User: A glutamine juts from a helix of my target, a nuclear transport factor 2 family protein from Streptomycetaceae, and a nanobody is modelled against it.

Target: MPTEEHMRAAMQKYLDALNALDVVGALALFGQGSTVEDPVGSGVAPAIERLPEMFGQIPDGATFVLDTPIRTSHGNAAAMAFTTRVILDGEPIEVRAVDVMEFDDEGWITHMNAYTGPSDVIRGR

Starting nanobody: QVQLQESGGGLVQPGGSLRLSCAASGSVLSNYTNGWYRQPPGKQREWVATIDKRGRTNYADSVKGRFAISRDNAKNTVYLQMNDLKPEDTAVYYCNAWSFISFSWGQGTQVTVSS

The predicted pose of the binder on its target:
Amino acid sequence: MPTEEHMRAAMQKYLDALNALDVVGALALFGQGSTVEDPVGSGVAPAIERLPEMFGQIPDGATFVLDTPIRTSHGNAAAMAFTTRVILDGEPIEVRAVDVMEFDDEGWITHMNAYTGPSDVIRGR
Amino acid sequence: QVQLQESGGGLVQPGGSLRLSCAASGSVLSNYTNGWYRQPPGKQREWVATIDKRGRTNYADSVKGRFAISRDNAKNTVYLQMNDLKPEDTAVYYCNAWSFISFSWGQGTQVTVSS
């Protein structure tokens, strides 16, 4: 069972990797054979394939900022809510998301779900 | 918002081939990462293949060497060439297109590989 401190640190490192466009640093948090569904509804895919695709979509200058403190649990999962701010084709856009990570006993991420729906894309901000 | 329509599914014998097409309208597919997923009878939808904006391809282990994803930007269409088909490849096949801010599925096309 990973500690709360470990899970909180891993979530923060993932957020930092997003802000740095550091896919290698992000993947280093994931265990072998780990999976993601990002966003939920897109289907489950291997993290090793999905994260590089996702990071490659992030516009230069995007910022990822926590909306609330990272939440741990009584189990092997943690969650964070954050807002992404980007400029796409000259338009300011905000995207709200919640990422939920599951961990194995060694502290590796085994699965990530990213919750963001169509109404979480906010234009003109 | 991109709209997607799959075609090319059908009934095929084991060892046969099919080429699925996913035609896009409302936006340019080359601005998206494109994927193929499939839903076998009674199972969850599973990832099959991806082609990113730069043309990099990746495949599920179960289809490597047998399936090939490609994109024709002039026709705004992504393809899945499926060779050496097996009964376990029977599924509804869905394409998707996604970017940082949007995500769309097609309606699906049935592939049946009968013994």
């Amino acid at each position: 069972m990973p500690t709360e401190e470990h899970m909180r640190a891993a979530m923060q490192k993932y957020l930092d990797a997003l802000n740095a466009l550091d896919v290698v640093g992000a993947l280093a948090l994931f265990g072998q054979g780990s999976t993601v569904e990002d966003p939920v509804g897109s289907g489950v895919a291997p993290a090793i394939e999905r994260l590089p695709e996702m990071f490659g979509q992030i516009p230069d200058g995007a910022t990822f900022v926590l909306d609330t403190p990272i939440r741990t649990s009584h189990g092997n999962a943690a969650a964070m809510a954050f807002t992404t701010r980007v400029i796409l084709d000259g338009e300011p856009i905000e995207v709200r998301a919640v990422d939920v990570m599951e961990f194995d006993d060694e502290g590796w991420i085994t699965h990530m779900n990213a919750y963001t729906g169509p109404s979480d894309v906010i234009r003109g901000r | 918002q991109v709209q997607l329509q799959e075609s090319g599914g059908g009934l095929v014998q084991p060892g046969g081939s099919l080429r699925l097409s996913c035609a896009a309208s409302g936006s340019v597919l080359s601005n998206y990462t494109n994927g193929w997923y499939r839903q076998p009878p009674g199972k969850q939808r599973e990832w099959v293949a991806t082609i990113d904006k730069r043309g990099r391809t990746n495949y599920a282990d179960s289809v490597k060497g047998r399936f090939a994803i490609s994109r024709d930007n002039a026709k705004n269409t992504v393809y899945l060439q499926m060779n050496d088909l097996k009964p376990e490849d029977t599924a509804v096949y869905y394409c998707n297109a996604w970017s940082f801010i949007s995500f769309s599925w097609g309606q699906g096309t049935q592939v049946t590989v009968s013994s």

How do they meet?

Expert: Every structure and outcome here is computed, not measured. Numbering runs sequentially along each chain, without an antibody scheme. That glutamine, the target's Q57, lies among the binder's three CDR loops. CDR3 also reaches nonpolar target residues, while the framework lies along the target's G41 to P46 loop.

User: Does the binder gain or lose affinity with Y32→K in CDR1?

Expert: Neither; predicted affinity is about the same, so the starting design stays. Tyrosine and lysine both only graze the target's Q57, which may explain the tolerance. The binder's W98 loses a backbone hydrogen bond to Q57 at no evident cost.

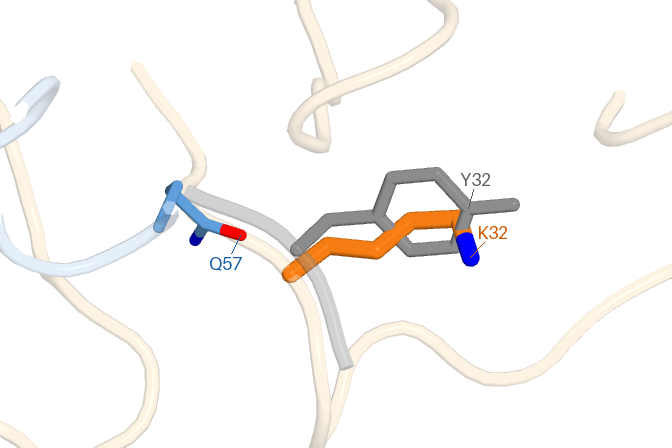
Y32→K beside the target's Q57, with the old side chain gray, the new one orange and target residues blue. The close-ups each come from a single predicted structure, whose polar contacts are dashed; the discussion ignores those that don't recur across predictions.

User: Which binds more tightly, the K53→R mutant in CDR2 or the starting design?

Expert: The mutant is predicted to, and becomes the best design so far. Both long, positive side chains rest against the target's Q57, and the binder's T50 loses a hydrogen bond to the target's E53, so the contacts don't explain the gain.

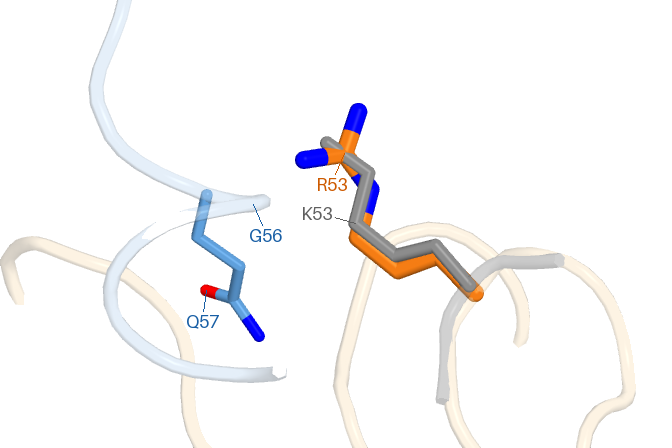
K53→R with the target's G56 and Q57.

User: With F100→Y, I101→L and F103→M in CDR3, does binding match, exceed or fall short of the best design so far?

Expert: It is predicted to fall far short, with no reliable pose. The binder's F100 had nestled among the target's I58, P59, F64, T84 and V86, with I101 against L88 and F103 against P39, G41 and S42. Tyrosine's hydroxyl may suit that largely nonpolar pocket poorly, but any of the three replacements could be responsible.

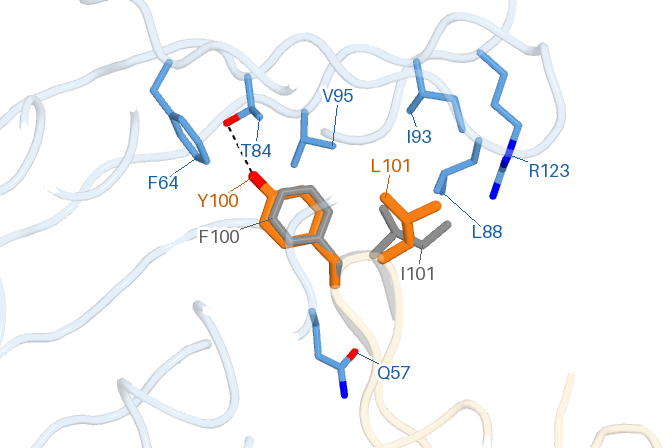
F100→Y and I101→L near the target's Q57, F64, T84 and L88.

User: Is affinity gained or lost with N58→D in CDR2 plus S99→F and F100→G in CDR3?

Expert: Much is lost in the prediction, which finds no trustworthy pose. The binder's N58 had hydrogen-bonded to the target's E49, which aspartate could repel. Phenylalanine adds bulk where serine merely brushed the target's Q57, and glycine has no side chain to fill the pocket. These effects can't be separated.

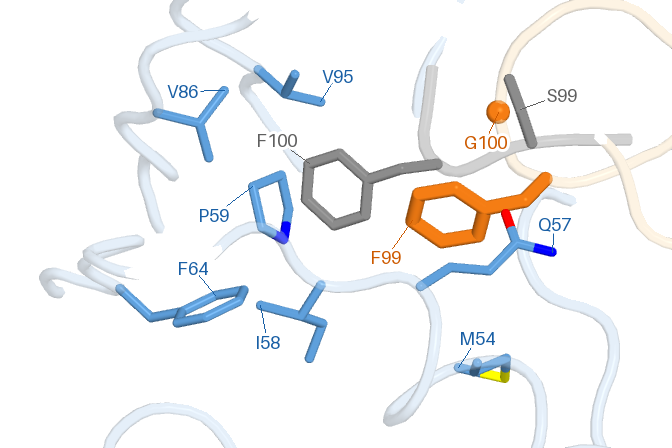
F100→G and S99→F, overlaid on the earlier pose, near the target's Q57, I58, F64 and V86.

User: Which binds more tightly, a mutant with T50→S, F100→Y and I101→Y, or the best design so far?

Expert: The best design so far, by a wide predicted margin; the mutant's placement is uncertain. The binder's T50 hardly touched the target's E53, so I suspect the tyrosines, which bring hydroxyls to the pocket and to the target's greasy L88.

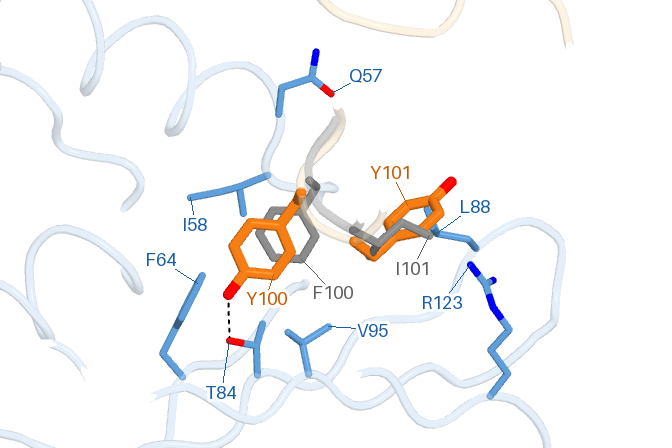
F100→Y and I101→Y near the target's I58, F64, T84 and L88.

User: How does F100→M alone compare?

Expert: Its predicted binding falls short, so F100 stays. Methionine keeps the backbone hydrogen bond to the target's Q57 and still meets F64, T84 and V86, but loses I58 and P59. A flexible chain probably fills this pocket less fully than a flat ring.

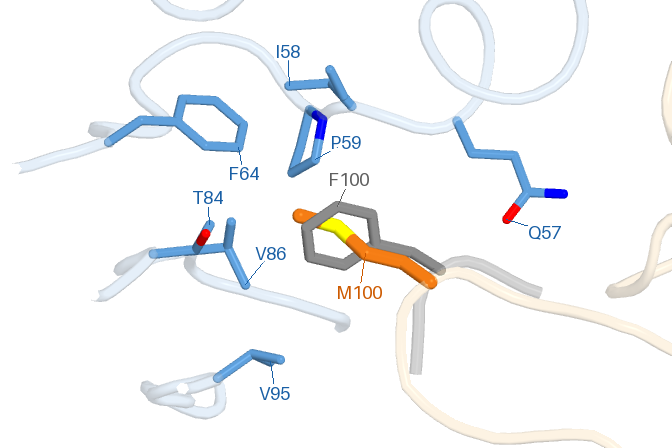
F100→M among the target's I58, P59, F64, T84 and V86.

User: Do R53→T, S99→A and F100→N together raise or lower affinity?

Expert: They lower predicted affinity sharply, leaving no dependable pose. Threonine shortens a side chain that lay against the target's Q57, alanine alters a marginal contact, and asparagine offers the pocket a polar amide. The last is a plausible cause, though not isolated.

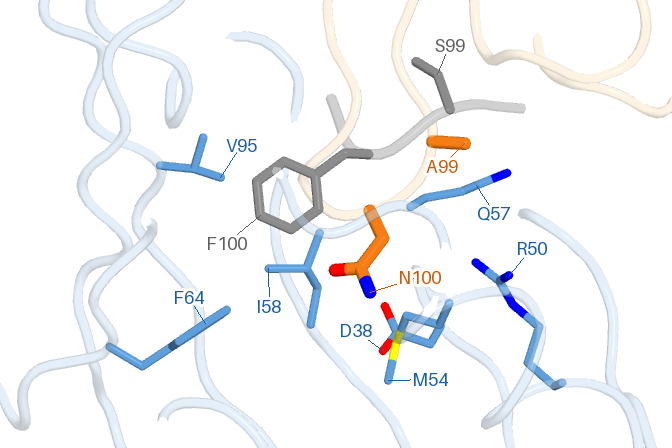
F100→N and S99→A near the target's M54, Q57, I58 and F64.

User: Which binds more tightly, W98→Y in CDR3 or the best design so far?

Expert: Neither; they look equivalent in the models, and W98 stays. Tryptophan covers the target helix at R50, E53, M54 and Q57. Tyrosine gives up M54 and hydrogen-bonds to R50, while the binder's Y37 loses its own bond to that arginine. Either aromatic ring seems adequate.

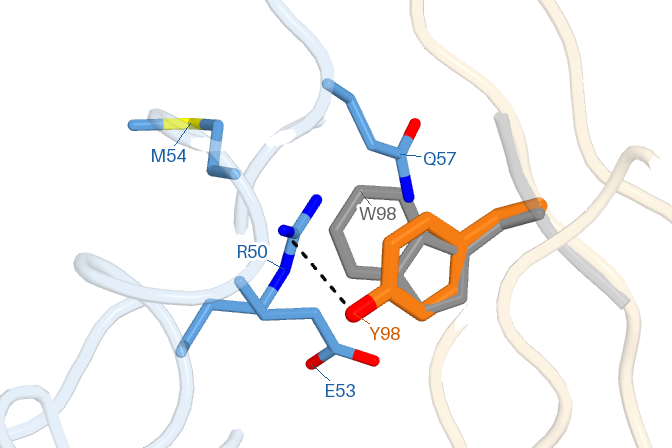
W98→Y against the target's R50, E53, M54 and Q57.

User: Does a mutant with R53→S, F100→Y and F103→E retain, exceed or fall short of the current binding?

Expert: It falls far short in the prediction, without a credible pose. Serine lacks arginine's reach toward the target's Q57, tyrosine adds a hydroxyl at the pocket, and glutamate puts charge where a ring lay on the target's P39, G41 and S42. Each could contribute.

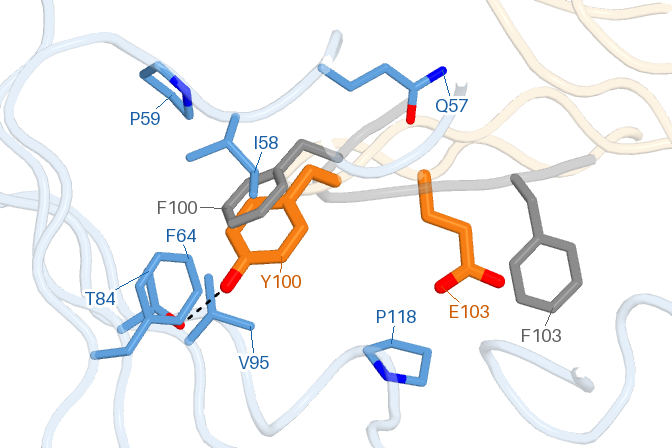
F100→Y and F103→E near the target's I58, F64, V95 and P118.

User: Does S99→G gain or lose affinity?

Expert: It gains predicted affinity and becomes the best design so far. Both residues only skim the target's Q57, and the binder's F100 actually loses contact with the target's F64 and T84. Glycine may let CDR3 bend more comfortably, but the contacts offer no explanation.

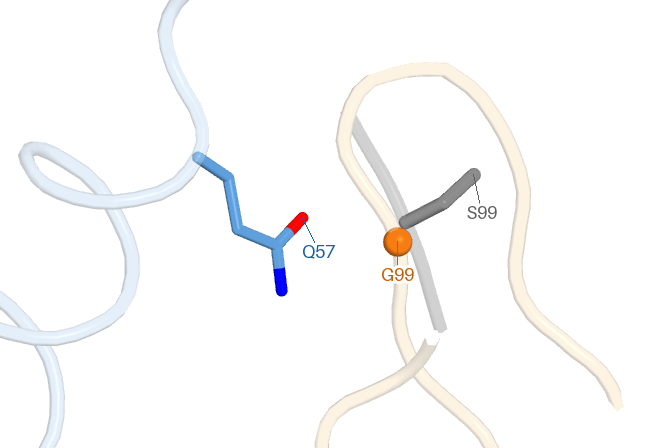
S99→G beside the target's Q57.

User: Which is tighter, T33→V in CDR1 or the best design so far?

Expert: They are predicted to be about level, so it isn't adopted. Valine keeps threonine's shape and rests on the target's E53 and Q57, but cannot hydrogen-bond to Q57. The binder's R53 gains such a bond, perhaps compensating, while F100 trades its Q57 contacts for the target's T84.

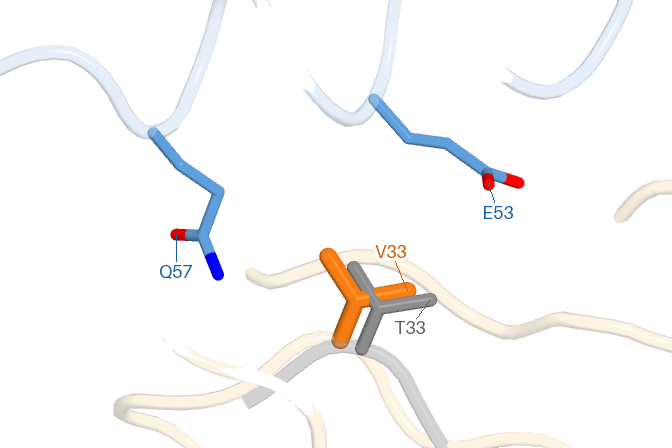
T33→V with the target's E53 and Q57.

User: How does T33→V compare when joined by N34→S in CDR1 and S102→G in CDR3?

Expert: This mutant exceeds the best design so far in predicted binding, and all three carry forward. Valine sits as before, and binder positions 34 and 102 make no lasting target contact. The binder's Y37, T50 and R53 gain hydrogen bonds to the target's G43 backbone, E53 and Q57 respectively, while F100 loses its backbone bond to Q57. Since valine alone is neutral, the other replacements probably help, perhaps by reshaping the loops.

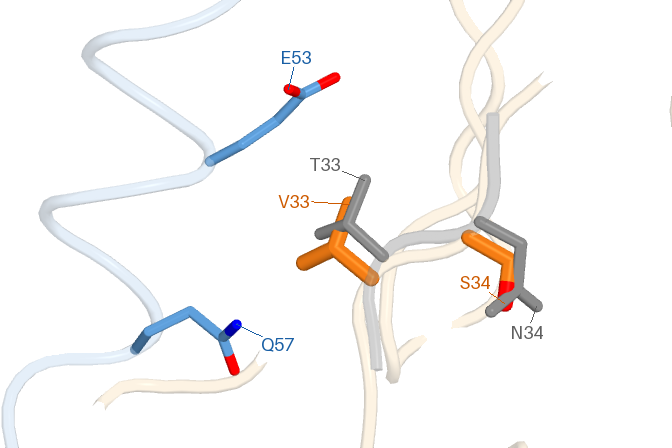
T33→V and N34→S with the target's E53 and Q57.

User: Is affinity gained or lost with T50→K and R56→I in CDR2 plus N96→Q in CDR3?

Expert: A large loss is predicted. Where threonine hydrogen-bonded to the target's E53, lysine forms salt bridges with E49 and E53. Glutamine keeps asparagine's bond to the target's S42 backbone and adds one to R50, while isoleucine loses arginine's faint touch on P52 and E53. However, the binder's Y37 loses its bonds to the target's G43 and V44 backbone. The longer side chains may push the framework out of place, and burying charge can cost more than salt bridges repay.

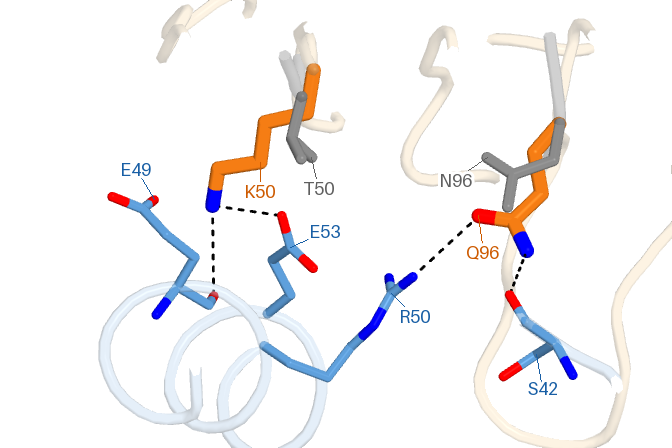
T50→K and N96→Q with the target's S42, E49, R50 and E53.

User: Which binds more tightly, a mutant with N31→D and Y32→K in CDR1 plus T57→I in CDR2, or the best design so far?

Expert: The mutant does, by prediction, and takes over. The binder's D31 makes a backbone hydrogen bond with the target's Q57, which asparagine only brushed. K32 grazes Q57, and position 57 of the binder stays clear of the target. The binder's R53 and W98 lose bonds to Q57, so the net gain has no clear source.

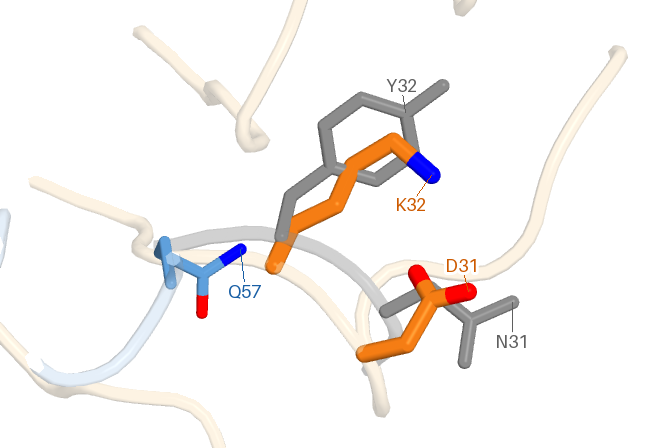
N31→D and Y32→K beside the target's Q57.

User: With D31→S, Y59→F and F100→S, is binding retained, exceeded or reduced?

Expert: It is predicted to be greatly reduced, with no convincing pose. Serine at 31 could still make a backbone bond, and the binder's Y59, in CDR2, scarcely reached the target's E49. The likeliest cause is a small polar residue replacing the ring in the pocket.

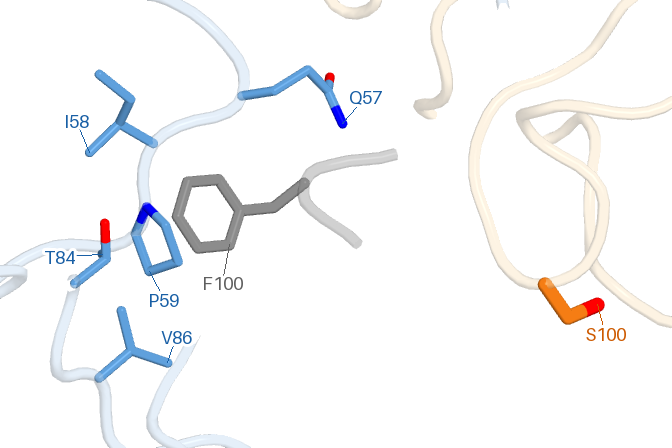
F100→S, overlaid on the earlier pose, near the target's Q57, I58, P59, T84 and V86.

User: Does R56→Y gain or lose affinity?

Expert: Neither; predicted affinity holds about steady, and R56 stays. Arginine leans on the target's P52, while tyrosine makes no consistent contact, suggesting that this touch contributes little.

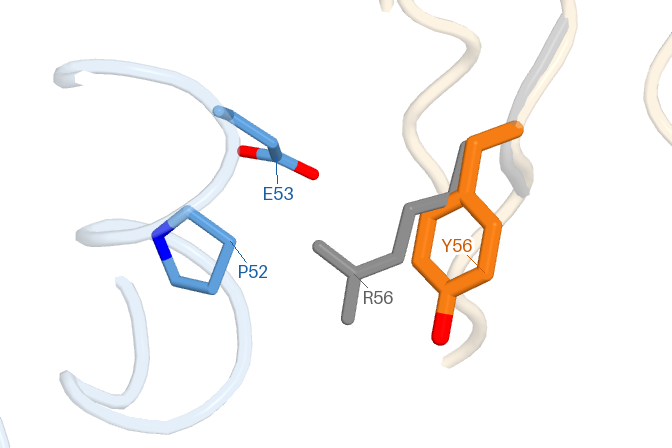
R56→Y near the target's P52 and E53.

User: Which design is best overall?

Expert: The one carrying N31→D, Y32→K, T33→V, N34→S, K53→R, T57→I, S99→G and S102→G. It is predicted to bind far better than the start, with a confidently modelled interface.

Final nanobody: QVQLQESGGGLVQPGGSLRLSCAASGSVLSDKVSGWYRQPPGKQREWVATIDRRGRINYADSVKGRFAISRDNAKNTVYLQMNDLKPEDTAVYYCNAWGFIGFSWGQGTQVTVSS

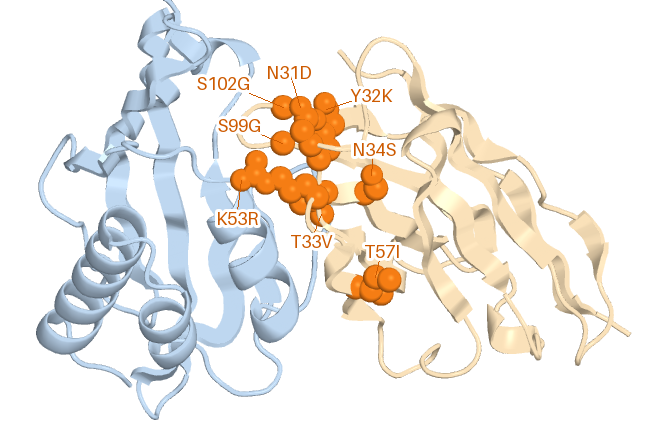
The final complex, with the target pale blue, the binder pale orange and side chains that differ from the start as orange spheres.

User: What does this target want from a binder?

Expert: The predictions favor phenylalanine at binder position 100, against the target's I58, P59, T84 and V86, and either tryptophan or tyrosine at 98, across the helix. Glycine is favored over serine between them. The binder's I101 covers the target's L88, I93 and V95, and F103 covers P39, G41 and S42; nonpolar side chains seem apt, though neither position is changed alone.

The binder's Y37, N96 and W105 hydrogen-bond to the backbone of the target's G41 to V44 stretch, with W47 against A45, P46 and E49. Compact, neutral T50 and N58 bond to the target's E53, while D31 and V33 meet Q57.

The predictions argue against replacing F100: methionine weakens modelled binding, and every combination with tyrosine or a small residue there loses its pose. They also disfavor the combination that lengthens binder positions 50 and 96, despite its salt bridges. The gains they favor leave the aromatic core intact and adjust the loop residues around it.